The nanobody covered a patch on the target, Dscam2 (Down syndrome cell adhesion molecule-like protein) from Entelegynae, made of strands bearing mostly small or nonpolar side chains and an arginine, bordered by two loops. Every structure and outcome here was computed rather than measured.

Target sequence: MLLRGPKFTLEPPPKVQFSNSSGTAIPCAADGRPTPVITWMKNEGQVIQDILGLRHVRHDGSLVFSPFSPDEYRADIHAATYRCIATNSVGAIASRDINVRASK

Starting nanobody: EVQLVESGGGLVKPGGSLRLSCAASGFTFSYSWFAWFRQAPGKEREFVSKIFFANIIYYADSVKGRFTISRDNAKNSLYLQMNSLRAEDTAVYYCARADLRKGDELDIWGQGTLVTVSS

Numbering runs sequentially along each chain, without an antibody scheme. At the start, the binder's CDR1 (Ser30, Tyr31) hydrogen-bonded to the target loop around Asn43, while its Lys50 and Tyr58 in CDR2 held the loop around Ser89. Binder Phe52, Phe53 and Ile56 in CDR2, with Leu100 in CDR3, covered the strands. Substitutions below are all in the binder, and each design was compared with the working design, meaning the best one up to that point.

With Phe52His, Ala54Glu and Tyr58Leu, the binder was predicted to bind worse. Phe52 had rested on target Thr87, Gly91 and Ala92, Ala54 had grazed Thr39 and Val47, and Tyr58 had hydrogen-bonded to the Ser89 backbone. The variant could not be placed reliably, but leucine has no hydroxyl for that bond, and the other substitutions added polarity facing a largely nonpolar surface.

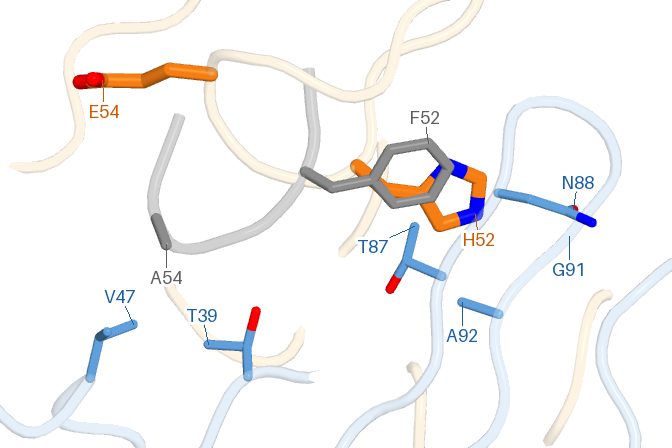
Phe52His and Ala54Glu, old side chains gray and new ones orange, with target residues including Val47, Thr87 and Ala92 in blue. Throughout, dashed lines are the polar contacts of just the one model drawn; a bond that most other predictions lack is treated as absent in the text.

What Trp33Tyr and Ala54Ser did was reduce predicted binding. Both original residues made only glancing contact, Trp33 with target Ala92 and Ala54 with Thr39 and Val47. With no dependable model of the variant, the contacts did not explain the loss.

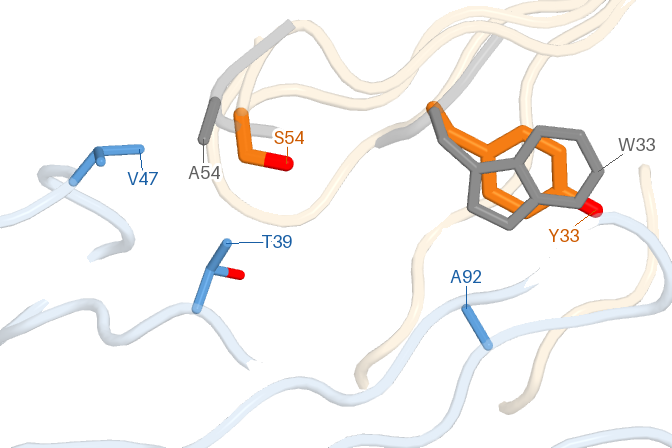
Ala54Ser and Trp33Tyr with target Thr39, Val47 and Ala92.

Ser30Lys, Ala54Asp and Tyr58Trp made modelled binding weaker. Ser30 and Tyr58 had hydrogen-bonded to the target backbone at Glu44 and Ser89, respectively. The new arrangement was uncertain, though removing both hydroxyls, or putting a charge near target Val47, could have been costly.

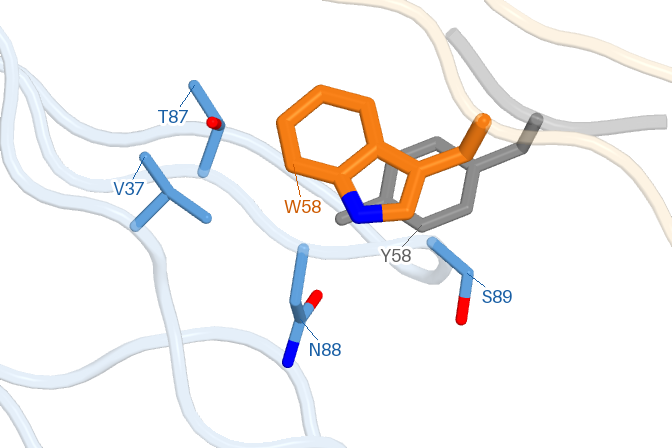
Tyr58Trp with target Val37, Thr87, Asn88 and Ser89.

The Tyr31Ser, Trp33Glu and Asp104His variant was expected to bind less avidly than the working design. Tyr31 had leaned on target Arg83 and bonded to the Asn43 backbone, whereas the other two merely brushed the area around Ala92. Serine may have lacked tyrosine's reach, but there was no trustworthy complex to check.

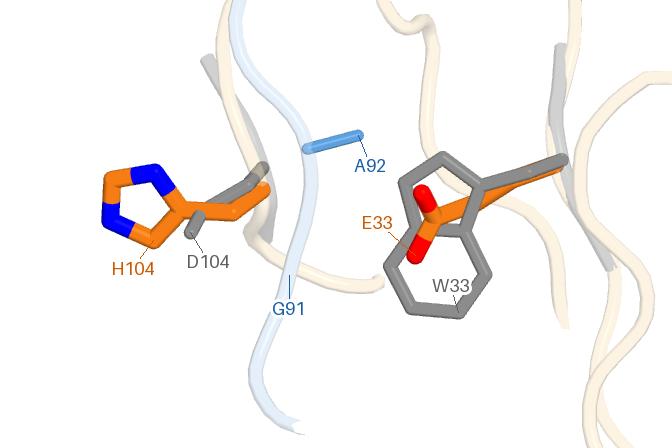
Asp104His and Trp33Glu, laid onto the earlier design's pose, with target Gly91 and Ala92.

Given Phe52Val, Phe53Trp and Tyr58His, the binder was computed to bind worse. The original rings had covered target Thr87, Met41 and Ser89, respectively, along with their neighbours. Resizing all three plausibly spoiled the fit, although their new placement remained unresolved.

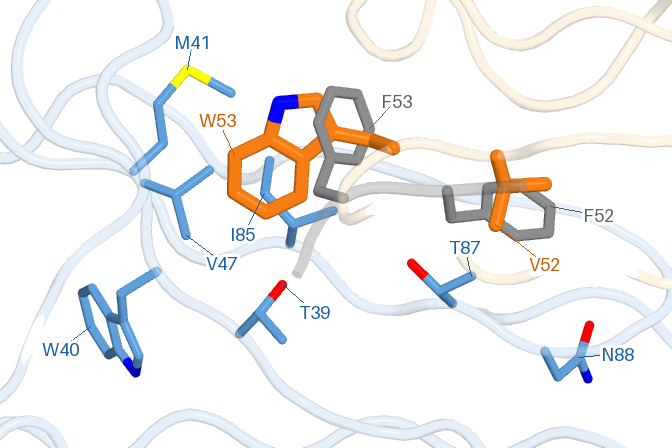
Phe53Trp and Phe52Val with target Met41, Val47, Ile85 and Thr87.

What Phe53Val, Ile56Val and Arg101Asn did, basically, was leave predicted binding as it was. Val53 still met target Met41 and Ile85, while Val56 kept Thr87 but lost Val37. Binder Asn101 gained a hydrogen bond to target Arg83, and binder Ala54 settled against Val47. Gains and losses may have cancelled, and the start remained the working design.

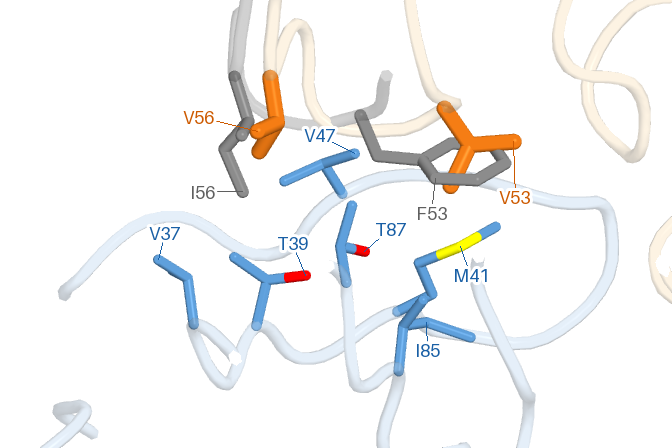
Phe53Val and Ile56Val with target Val37, Met41, Ile85 and Thr87.

Leu100Ile and Arg101Phe made predicted binding much stronger. Ile100 kept leucine's contacts with target Ile85, Ala92 and Ile93 and added Ala94. Arg101 had hardly reached target Arg83, whereas Phe101 lay against both Arg83 and Ala94. Trading a like charge beside that arginine for a ring probably helped, though neither substitution was tried alone. Binder Phe53 lost touch with Ile85, but both substitutions were carried forward.

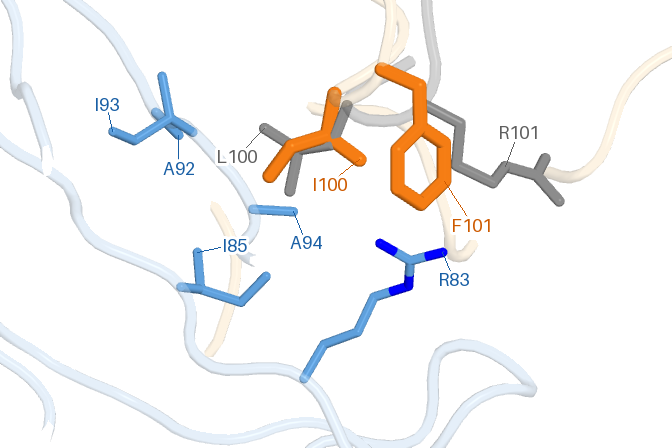
Leu100Ile and Arg101Phe with target Arg83, Ile85, Ile93 and Ala94.

The Tyr31Trp and Ile56Tyr variant was predicted to bind less avidly than this new working design. Trp31 gave up tyrosine's hydrogen bond to target Asn43 and its contact with Glu44, but reached Met41 and Arg83. Tyr56 stayed on target Val37 and exchanged Thr87 for Thr39. Either the missing bond or the bulkier residue at 56 could have been responsible.

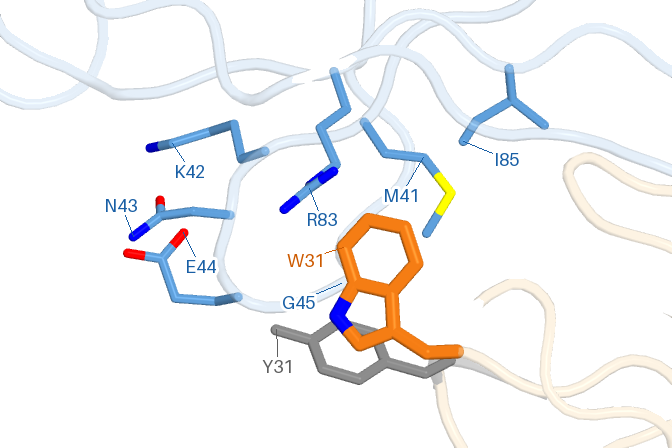
Tyr31Trp with target Met41, Asn43, Gly45 and Arg83.

With Phe53Pro, Ile100Phe and Asp104Asn, the binder was expected to bind better. Pro53 kept the contact with target Met41, and Phe100 kept Ile85, Ala92 and Ala94 but lost Ile93. Where Asp104 had skimmed the surface, Asn104 sat on target Gly91 and hydrogen-bonded to the Ala92 backbone. An amide can donate a hydrogen bond that a carboxylate cannot, making this a plausible contributor. Binder Tyr31 also gained a bond to the Gly45 backbone. All three substitutions entered the working design.

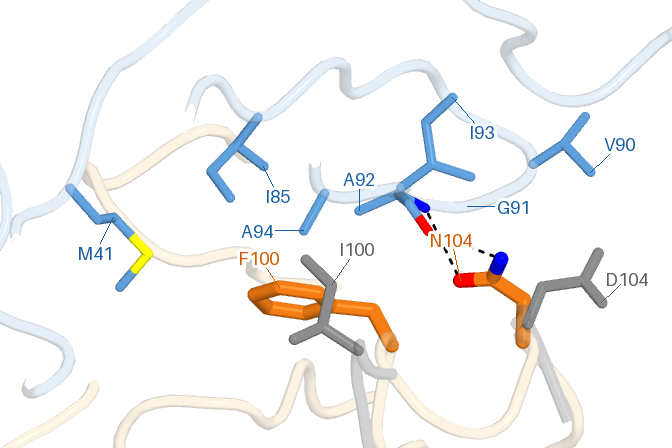
Ile100Phe and Asp104Asn with target Ile85, Gly91, Ala92 and Ile93.

What Tyr58Arg and Phe100Arg did was sharply reduce modelled binding. Tyr58 had held target Asn88 and Ser89, and Phe100 had covered Ile85, Ala92 and Ala94. No reliable arrangement emerged, but burying a charge on that nonpolar patch would probably be expensive.

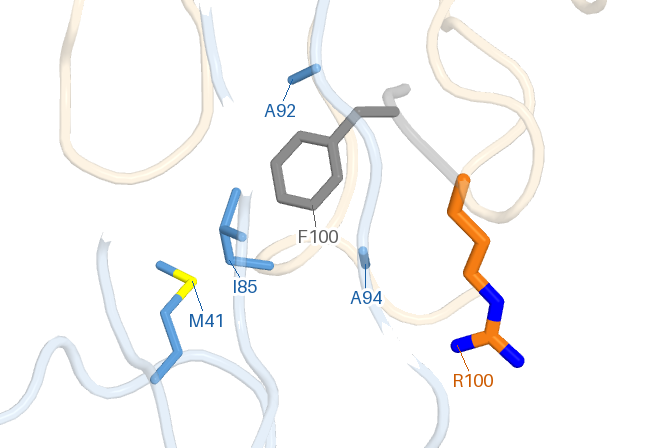
Phe100Arg with target Met41, Ile85, Ala92 and Ala94.

Ser30Glu and Tyr31Leu made computed binding much weaker. Glu30 touched target Gly45, as serine had. Leu31, however, lost tyrosine's packing on the loop and its backbone bonds to Asn43 and Gly45, only grazing Met41 and Arg83. That looked like the main cost, although Glu30 also brought a negative charge near target Glu44.

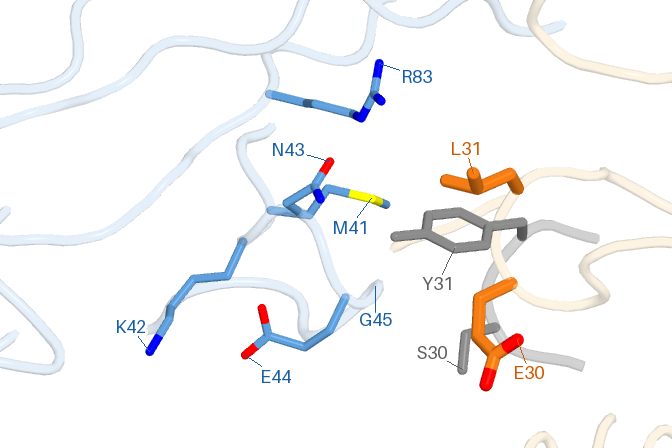
Tyr31Leu and Ser30Glu with target Asn43, Glu44, Gly45 and Arg83.

The Lys50Asn, Ala54Asn and Tyr58Asn variant was predicted to bind far less avidly than the working design. Lys50 and Tyr58 had both bonded to the target's Ser89 backbone, and Ala54 had nestled against Thr39 and Val47. Its position on the target was undetermined, but asparagine may have been too short at 58 and too large at 54.

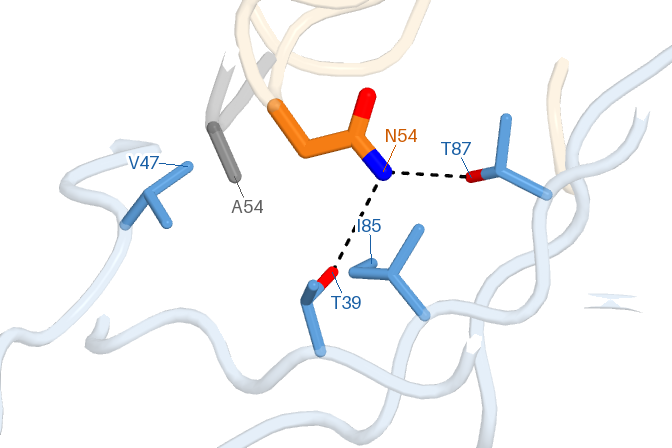
Ala54Asn with target Thr39, Val47, Ile85 and Thr87.

Once Phe52Leu and Asn104Val were made, the binder was modelled as binding far worse. Leu52 kept target Thr87 and Gly91 but lost Ala92, while Val104 touched Val90 and Gly91 without the bond to Ala92. The binder also shifted, and its Ser30 and Tyr31 came away from target Gly45. Loosening the hold around Ala92 may therefore have affected the wider interface.

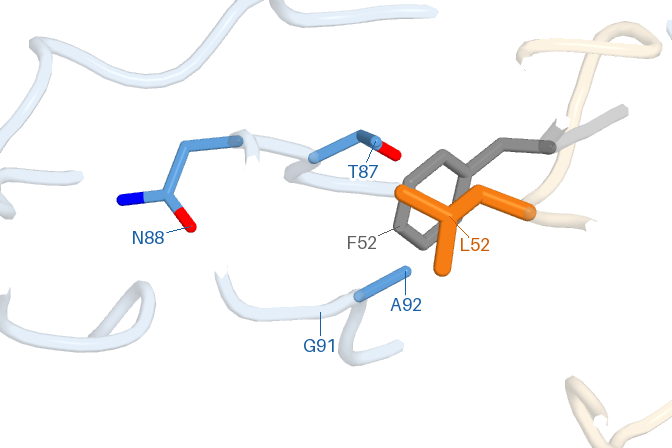
Phe52Leu with target Thr87, Asn88, Gly91 and Ala92.

The effect of Trp33Lys, Phe52Leu and Phe100Ile was to cut predicted binding steeply. New contacts could not be assigned with confidence. Since Ile100 had served in an earlier working design, the likelier causes were the loss of the Phe52 ring over target Thr87, Gly91 and Ala92, or the new charge nearby at binder position 33.

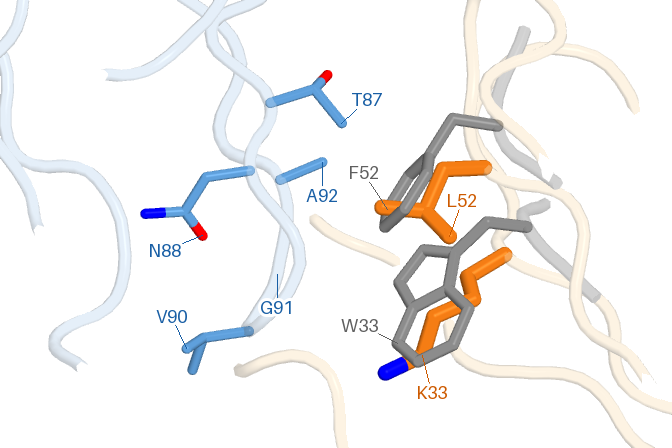
Phe52Leu and Trp33Lys with target Thr87, Val90, Gly91 and Ala92.

Lys50Asn, Phe101Asn and Asn104Trp made predicted binding far weaker. Asn50 preserved the bond to target Ser89, though binder Tyr58 lost its own. Asn101 replaced packing on target Arg83 and Ala94 with a hydrogen bond to Arg83. Trp104 spread over target Gly5, Val90, Gly91 and Ile93 but forfeited the Ala92 bond, and CDR1 lost contacts with Gly45. The larger side chain apparently did not repay those losses.

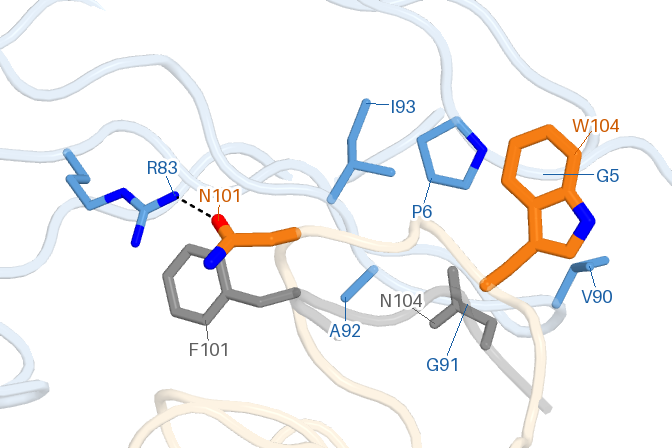
Asn104Trp and Phe101Asn with target Gly5, Arg83, Val90 and Ala92.

The Tyr31Trp, Pro53Phe and Phe100Ile variant was expected to bind more avidly than the working design. Trp31 traded tyrosine's backbone bonds for packing across target Met41, Asn43, Gly45 and Arg83. Phe53 reached target Ala92 as well as Met41, and Ile100 recovered Ile93. All three were kept. Trp31 had made the same contacts when paired with Ile56Tyr, which suggested that Tyr56 caused that earlier decline, although the two designs also differed at 104.

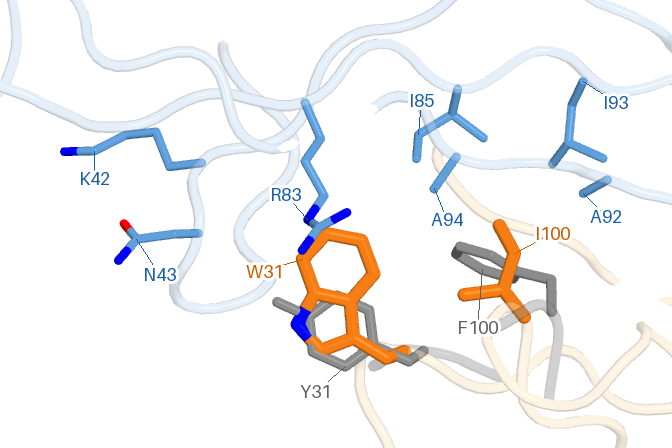
Tyr31Trp and Phe100Ile with target Asn43, Arg83, Ile85 and Ile93.

With Ser30Thr, Phe53Thr and Ile56Pro, the binder was predicted to bind much worse. Thr30 scarcely met target Gly45, Thr53 lost Ala92, and Pro56 lost Val37. Binder Ala54 picked up Met41 and Ile85, but Trp31 slipped off Gly45 and Ile100 off Ala94. The smaller side chains probably covered the strands less well, and proline may have strained CDR2.

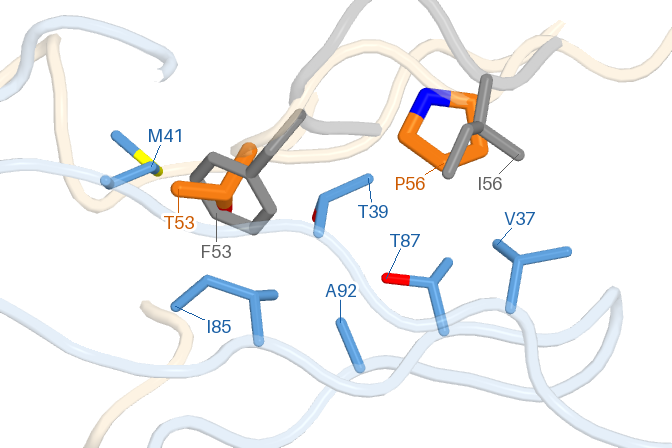
Phe53Thr and Ile56Pro with target Val37, Met41, Thr87 and Ala92.

What Ser30Tyr, Phe53Leu and Asn104Ile did was greatly reduce computed binding. Tyr30 added target Glu44 to its contact with Gly45, but Leu53 retained only Met41. Ile104 touched only target Val90, giving up Gly91, Ala92 and the backbone bond. Again, the decline may have reflected a poorer hold on Ala92.

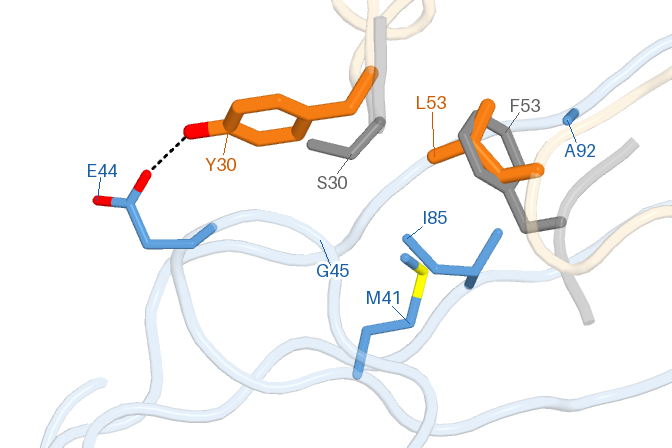
Ser30Tyr and Phe53Leu with target Met41, Glu44, Gly45 and Ala92.

The best design overall differed from the start by Tyr31Trp, Leu100Ile, Arg101Phe and Asp104Asn. It was predicted to bind far better than the start, and its interface was modelled with confidence.

Final sequence: EVQLVESGGGLVKPGGSLRLSCAASGFTFSWSWFAWFRQAPGKEREFVSKIFFANIIYYADSVKGRFTISRDNAKNSLYLQMNSLRAEDTAVYYCARADIFKGNELDIWGQGTLVTVSS

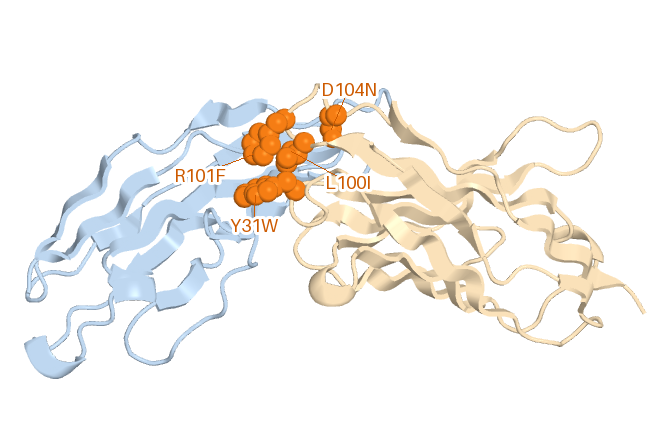
The whole final complex, target pale blue and binder pale orange, with side chains that differ from the start as orange spheres.

For this target, the predictions favored nonpolar cover over the strands, supported by hydrogen bonds to exposed backbone. Target Ala92 was the hub, met by binder Phe52, Phe53, Ile100 and Asn104. In CDR3, the preferred combination was a hydrophobic residue at 100, a ring at 101 against target Arg83, and an amide at 104 bonding to the Ala92 backbone. In CDR1, it was a small serine at 30 and a large aromatic at 31 against the Asn43 loop. In CDR2, every working design kept Phe52, a small Ala54, Ile56 across target Val37 and Thr87, and Lys50 and Tyr58 bonded to the Ser89 backbone. Position 53 was more tolerant, with phenylalanine, valine and proline all reaching target Met41.

The predictions went against designs that added charge at binder positions 33, 54 or 100, removed the ring at 31, replaced Phe52 or Tyr58, or put a hydrophobic side chain at 104. Because substitutions always came in groups, each of these preferences is an inference from combinations.